# Editing a nanobody against a UspA domain-containing protein

The target is a UspA domain-containing protein: MKILLAVDGSEYTRKMLDYVAAQRALFDNSHEYTVFNAQTPLPNHAASVVGSQATQDYYREEAQKVLEPAVAALSSRGLRASGTWKAGSAGETIGDFADQNGYDLVIMGSHGHGALGRLVMGSVANRVLAHSKVPVLLVR

The starting nanobody, numbered sequentially along its chain: QVQLQESGGGLVQAGGSLRLSCAASGNISNILLIGWYRQAPGKEREFVAGIIGERLHYADSVKGRFTISRDNAKNTVYLQMNSLKPEDTAVYYCAALDAVEATVYWGQGTQVTVSS

This is the structural model for those sequences.
Amino acid sequence: MKILLAVDGSEYTRKMLDYVAAQRALFDNSHEYTVFNAQTPLPNHAASVVGSQATQDYYREEAQKVLEPAVAALSSRGLRASGTWKAGSAGETIGDFADQNGYDLVIMGSHGHGALGRLVMGSVANRVLAHSKVPVLLVR
Amino acid sequence: QVQLQESGGGLVQAGGSLRLSCAASGNISNILLIGWYRQAPGKEREFVAGIIGERLHYADSVKGRFTISRDNAKNTVYLQMNSLKPEDTAVYYCAALDAVEATVYWGQGTQVTVSS
Repeated sequence: MKILLAVDGSEYTRKMLDYVAAQRALFDNSHEYTVFNAQTPLPNHAASVVGSQATQDYYREEAQKVLEPAVAALSSRGLRASGTWKAGSAGETIGDFADQNGYDLVIMGSHGHGALGRLVMGSVANRVLAHSKVPVLLVR
Repeated sequence: QVQLQESGGGLVQAGGSLRLSCAASGNISNILLIGWYRQAPGKEREFVAGIIGERLHYADSVKGRFTISRDNAKNTVYLQMNSLKPEDTAVYYCAALDAVEATVYWGQGTQVTVSS
């Protein structure tokens, strides 16, 4: 199976990764794992000022701060995963990426950080479900 | 809670066939994934075949030889194993993943032994 692990660097993401690693008998290395980060887009005026290349470099750097620890945490528990990212609203971007790349399951934390760093209950998950037919597992 | 009961294991000669059954009971309305894993002596448990949503999945080692199916009226998942090889010798476990509580359930396992 192709399994998408949606991450945002929050403690809920860390709980989700710990869950997947603890259920290692079910989530074995016969499945393909991708750690995925949806980067919140810069406002249009800021993106215009810095240009497209600088905007993409910023997204890549911010995404790697989330992706690298997540991949390392899984690797330290014997789970092989790759990391990738896309800029966009979290729910739509996760849903579209999962559908367009033939994922069989999306696993995500039940909560995450919204745009101002506030805890956002379930809104990203609801938007993934509305945007995609791919089954979603929420880990609390 | 979900209970899983496997049946249909046994001893069979290479090239033979077996059909495993997994009867699911309890609070099964939220099962996201149901399928089969196996564990050979001295090896880790590995995925064999599974149903997630309406999609069927197979490990590369069993594609074309094994068929997973379900009977929703009986809440039972089947694994038809054809062209069995000595390498298929293992304890076969039924597994289920509850989408709501993210709980993994395992059956007790059924032994499959393929003699050469």

All structures and binding effects described here are predicted by computation rather than measured in a laboratory.

## Candidate 1: L33I, G53F and H57L

Q: What happens with L33I in the binder's CDR1 loop and G53F and H57L in CDR2?

A: Predicted affinity falls far below that of the starting design, and no reliable complex emerges. Originally, binder Leu33 rests against target Met1 and Leu26, Gly53 grazes target Pro135, and His57 hydrogen-bonds to target Asp104. A leucine side chain cannot make that bond, but any of the edits could be responsible.

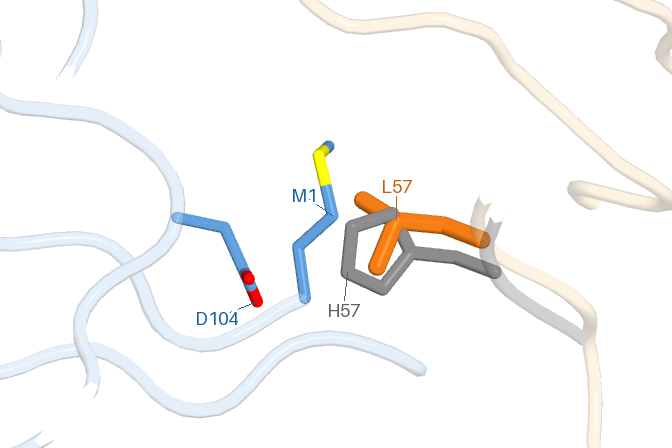
H57L beside target Met1 and Asp104, with the old side chain gray, the new one orange and target residues blue. Throughout, dashed lines are the polar contacts of just the one model drawn; a bond that most other predictions lack is treated as absent in the text.

## Candidate 2: L33F, I52R and V104W

Q: How does the binder fare with larger side chains in all three CDRs?

A: It is predicted to bind far worse and cannot be placed with confidence. Binder Ile52 normally meets target Met1, Asp104, Leu105 and Pro135, a mostly nonpolar patch that may suit arginine poorly. The new rings could also crowd target Leu26, which binder Leu33 and Val104 both touch.

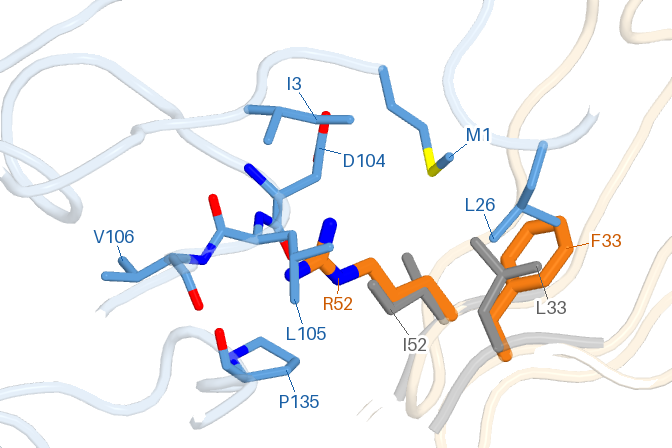
I52R and L33F laid onto the earlier pose, near target Met1, Leu26, Asp104 and Pro135.

## Candidate 3: R55Y and L97P

Q: What follows from R55Y in CDR2 and L97P in CDR3?

A: The pair is expected to hurt binding. Binder Arg55 gives up a salt bridge to target Asp104, and Leu97 its hold on target Leu26 and Leu137. The nanobody is modelled elsewhere, its Tyr55 against target Tyr58 and Glu61 and its Pro97 against target Pro43 and Val49, suggesting that the old contacts help anchor it.

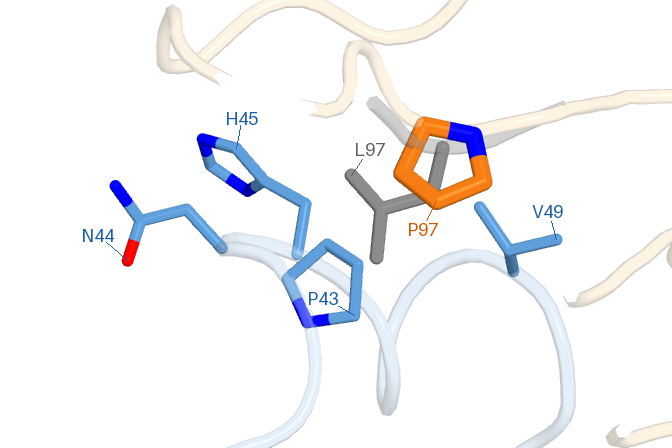
L97P near target Pro43 and Val49, with the old binder laid onto the new pose.

## Candidate 4: L32R, G53A and V100A

Q: What if CDR1 gains a charge while CDR2 and CDR3 each gain an alanine?

A: Predicted affinity decreases, and the binder again relocates. Its Leu32 originally lies against target Leu105, Pro135 and Leu137, probably too greasy a setting for arginine. Binder Arg32 instead forms a salt bridge with target Glu62, close to the like charge of target Lys65. Binder Ala53 meets target Glu61, while Ala100 finds no lasting partner.

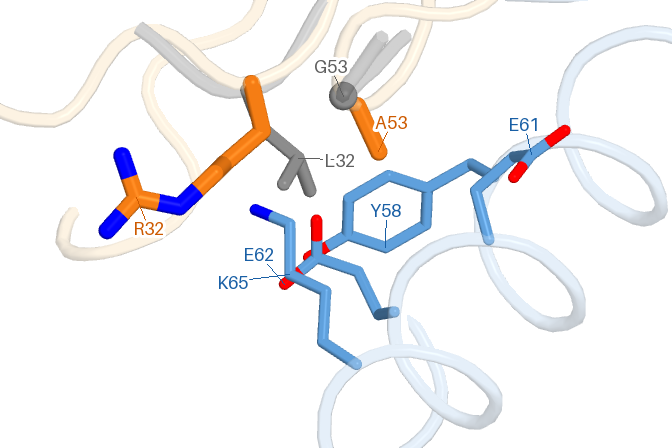
L32R and G53A near target Tyr58, Glu61, Glu62 and Lys65, with the old binder laid onto the new pose.

## Candidate 5: L32V and L97I

Q: How do two conservative edits, L32V in CDR1 and L97I in CDR3, play out?

A: They are predicted to impair binding severely, leaving no trustworthy pose. Both binder leucines contact target Leu137. Valine and isoleucine are also hydrophobic but branch closer to the backbone, so shape and reach may matter at one or both positions.

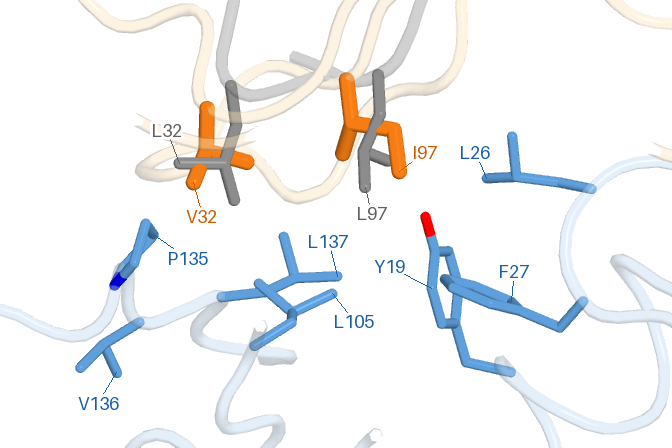
L97I and L32V among target Leu26, Leu105, Pro135 and Leu137.

## Candidate 6: H57K and L97Q

Q: What do a lysine in CDR2 and a glutamine in CDR3 do?

A: Predicted affinity drops sharply, and the binder's placement becomes uncertain. Its Gln97 would put a polar amide against target Leu26 and Leu137, plausibly a poor match. Any attraction between binder Lys57 and target Asp104 appears not to compensate.

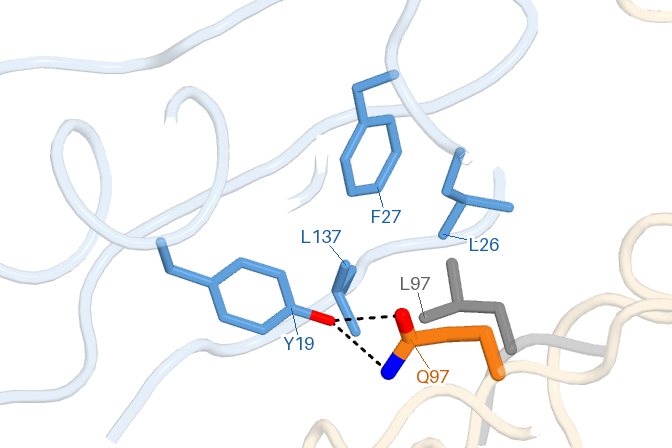
L97Q with target Tyr19, Leu26, Phe27 and Leu137.

## Candidate 7: L33Y, A99L and V104W

Q: What is the effect of extra bulk in CDR1 and CDR3?

A: This candidate is predicted to bind much worse, without a dependable pose. Binder Ala99 only brushes target Leu137 and Leu138, but binder Leu33 and Val104 already sit against target Leu26. As in candidate 2, aromatic rings may be too large there.

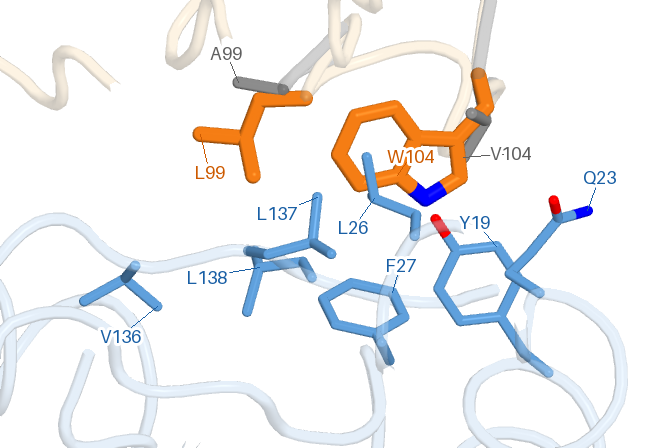
V104W and A99L laid onto the earlier pose, near target Gln23, Leu26, Leu137 and Leu138.

## Candidate 8: I52L and A99G

Q: What comes of reshaping a CDR2 side chain and removing a CDR3 methyl group?

A: Predicted affinity increases, and this replaces the starting nanobody as the best design so far. Binder Leu52 keeps target Met1 and Asp104 but lets go of Leu105 and Pro135. Binder Gly99 only skims target Leu137, and binder His57 loses its hydrogen bond to target Asp104. These thinner contacts do not explain the gain. Both edits carry forward.

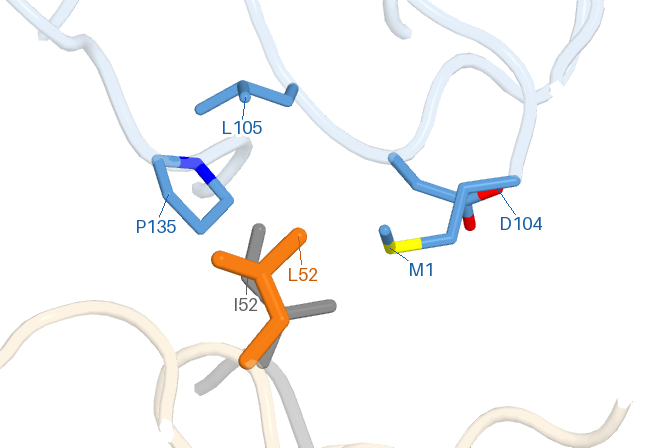
I52L beside target Met1, Asp104, Leu105 and Pro135.

## Candidate 9: V100I and A102R

Q: How does CDR3 take to V100I and A102R?

A: The modelled interface deteriorates greatly relative to candidate 8. Binder Arg102 keeps alanine's backbone hydrogen bond to target Tyr19 but trades target Leu137 for Val139. Binder Ile100 makes no steady contact, while framework Phe47 gains a backbone hydrogen bond to target Ser30. The cost of a charge on this hydrophobic surface may outweigh that addition.

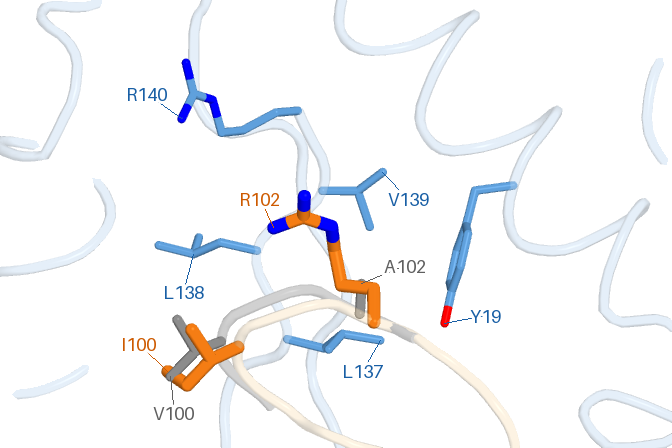
A102R and V100I near target Tyr19, Leu137, Leu138 and Val139.

## Candidate 10: D98L and A102P

Q: What about leucine and proline in the same loop?

A: They are expected to hurt binding badly, and no convincing complex forms. Binder Asp98 has only a glancing contact with target Leu137, whereas Ala102 bonds to target Tyr19 through its backbone. Proline lacks an amide hydrogen and restricts the chain, so it could disrupt that arrangement.

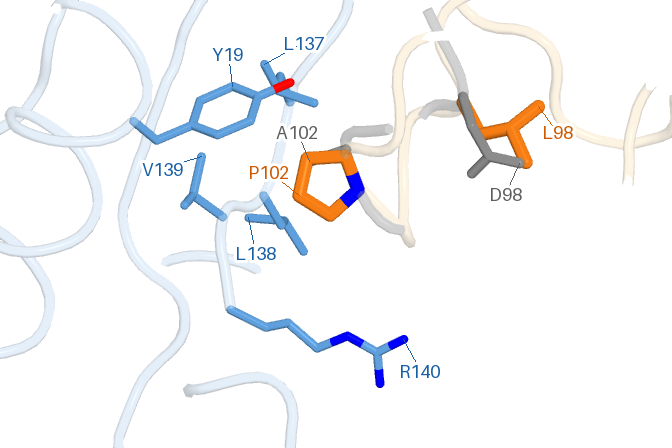
A102P and D98L near target Tyr19, Leu137 and Val139.

## Candidate 11: H57K and L97F

Q: What happens when H57K in CDR2 is paired with an aromatic ring in CDR3?

A: Predicted affinity decreases steeply, with the pose unresolved. Phenylalanine keeps binder position 97 hydrophobic but may fit poorly against target Leu26 and Leu137. Binder Lys57, replacing a histidine that touches target Met1 and Asp104, could also contribute.

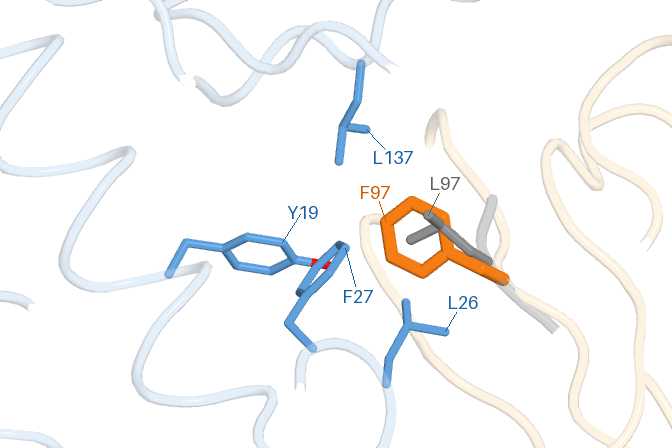
L97F among target Tyr19, Leu26, Phe27 and Leu137.

## Candidate 12: L52V, G53W and E101T

Q: What results from redistributing bulk in CDR2 and removing a charge from CDR3?

A: The combination is predicted to improve binding, and all three edits enter the best design so far. Where glycine had no stable contact, binder Trp53 lies against target Val134 and Pro135, plausibly burying more nonpolar surface. Binder Val52 touches target Met1 and Pro135, leaving Asp104. Binder Thr101 stays unengaged, like the glutamate before it, and Leu33 loses target Leu26. No single edit can take the credit.

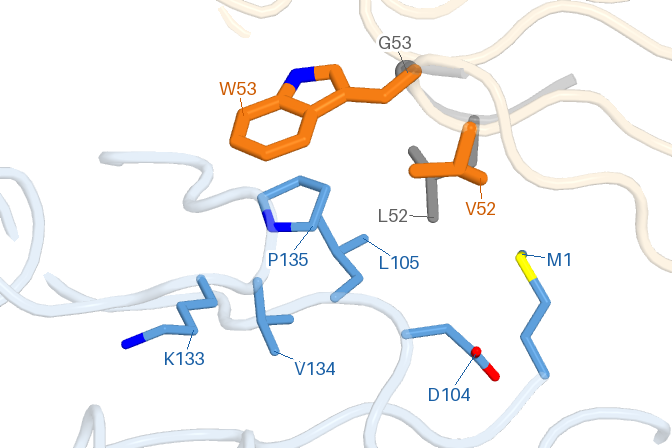
L52V and G53W beside target Met1, Asp104, Val134 and Pro135.

## Candidate 13: E54V and A102L

Q: How do two hydrophobic edits, E54V in CDR2 and A102L in CDR3, fare?

A: The result is predicted to bind far worse than candidate 12. Binder Leu102 retains target Tyr19 and Leu137 and adds Val139, while position 54 has no steady contact before or after. Elsewhere, binder Leu32, Leu33 and Trp53 lose target Pro135, Met1 and Val134, respectively, which may outweigh the added packing.

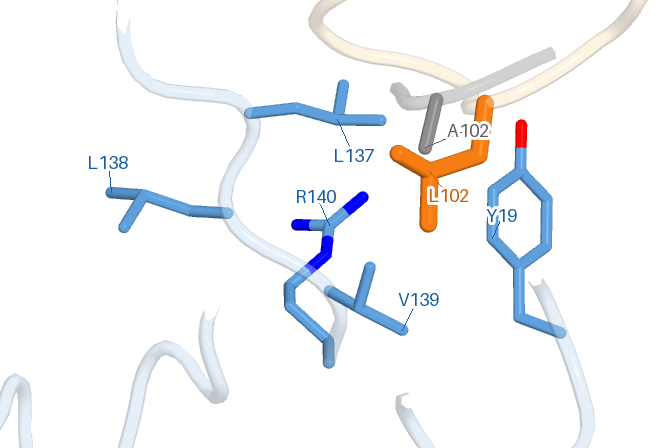
A102L with target Tyr19, Leu137 and Val139.

## Candidate 14: W53L and V104L

Q: What if leucine takes position 53 in CDR2 and position 104 in CDR3?

A: Predicted affinity falls a long way, and the binder has no reliable placement. Its Leu53 may cover target Val134 and Pro135 less well than tryptophan, or its Leu104 may crowd target Gln23 and Leu26, where valine fits.

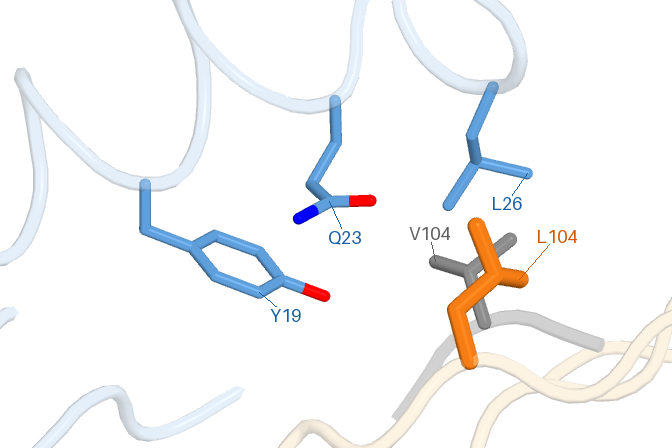
V104L beside target Tyr19, Gln23 and Leu26.

## Candidate 15: L97Y and A102V

Q: What do tyrosine and valine bring to CDR3?

A: They are predicted to impair binding greatly, leaving the complex uncertain. Binder Tyr97 would bring a ring and a hydroxyl to target Leu26 and Leu137, perhaps a mismatch in both shape and polarity. Binder Val102 adds branching near the backbone bond to target Tyr19, with an effect that cannot be separated out.

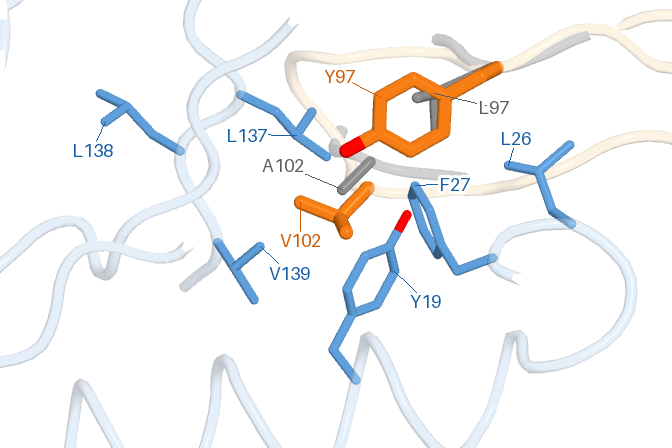
L97Y and A102V laid onto the earlier pose, near target Tyr19, Leu26 and Leu137.

## Candidate 16: H57V and A102L

Q: How does A102L in CDR3 do alongside H57V in CDR2?

A: The modelled interface improves, and both edits join the best design so far. Binder Val57 preserves histidine's contacts with target Met1 and Asp104, and Leu102 again reaches target Val139. Binder Phe47 gains target Met1 and switches its backbone hydrogen bond from target Asp28 to Ser30, while binder Arg55 bonds to the backbone of target Tyr103. Binder Leu32 and Trp53 lose target Pro135 and Val134, respectively.

Candidate 13 has the same parent and also carries A102L, so the partner edit makes the difference: H57V may help, E54V may hurt, or both.

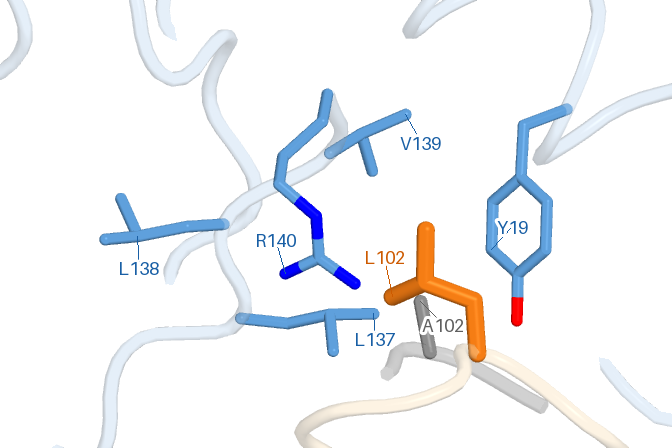
A102L near target Tyr19, Leu137, Leu138 and Val139.

## Candidate 17: L97S, V100T and L102R

Q: What happens when CDR3 becomes more polar?

A: The edits are expected to hurt binding severely, and no credible pose remains. Binder Ser97 is probably too small and polar to cover target Leu26 and Leu137, and Arg102 brings charge to target Tyr19, Leu137 and Val139. Whether binder Thr100 keeps valine's backbone hydrogen bond to target Arg140 is unknown.

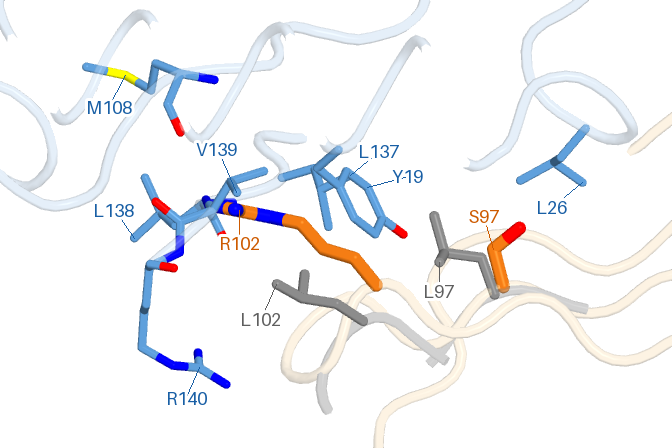
L102R and L97S laid onto the earlier pose, near target Tyr19, Leu26, Leu137 and Val139.

## The final design

Candidate 16 is the best overall, predicted to bind far better than the start. It carries I52V, G53W, H57V, A99G, E101T and A102L.

Its sequence is: QVQLQESGGGLVQAGGSLRLSCAASGNISNILLIGWYRQAPGKEREFVAGIVWERLVYADSVKGRFTISRDNAKNTVYLQMNSLKPEDTAVYYCAALDGVTLTVYWGQGTQVTVSS

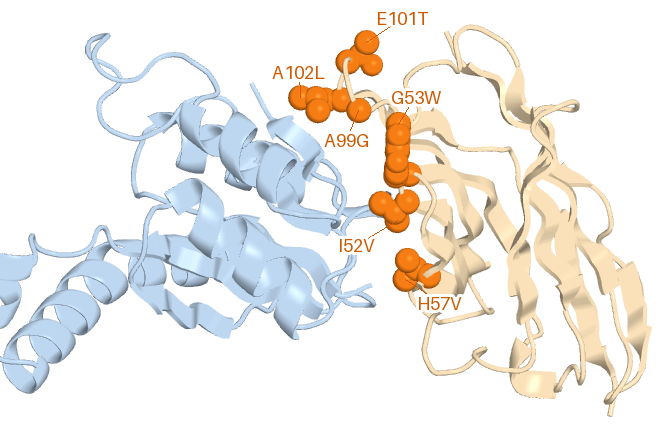
The whole final complex, with the target pale blue, the binder pale orange and side chains that differ from the start as orange spheres.

## What this target wants from a binder

The predictions favor closely fitted hydrophobic side chains. Binder Leu97 spans target Leu26 and Leu137, supported by Leu32 on target Leu137, Leu33 on target Met1, and Val104 on target Gln23 and Leu26. Every candidate altering any of these binder positions is predicted to bind worse, although none changes one alone.

In CDR2, the favored combination puts Val52 and Trp53 against target Pro135 and Val57 against target Met1 and Asp104. In that setting, binder Leu102 covers target Tyr19, Leu137 and Val139. The binder's framework contributes aromatic rings: Tyr37 and Trp106 meet target Leu26, and Phe47 meets target Met1 and His31.

Hydrogen bonds complete the modelled interface. Binder Tyr37 bonds to target Leu26 and His31, and Arg55 to target Tyr103, while backbone bonds link binder positions 47, 100 and 102 to target Ser30, Arg140 and Tyr19, respectively.

With the caveat that edits come in groups, the predictions argue against arginine at binder positions 32, 52 and 102, lysine at 57, aromatic rings at 33, 97 and 104, proline at 97 or 102, and polar side chains at 97.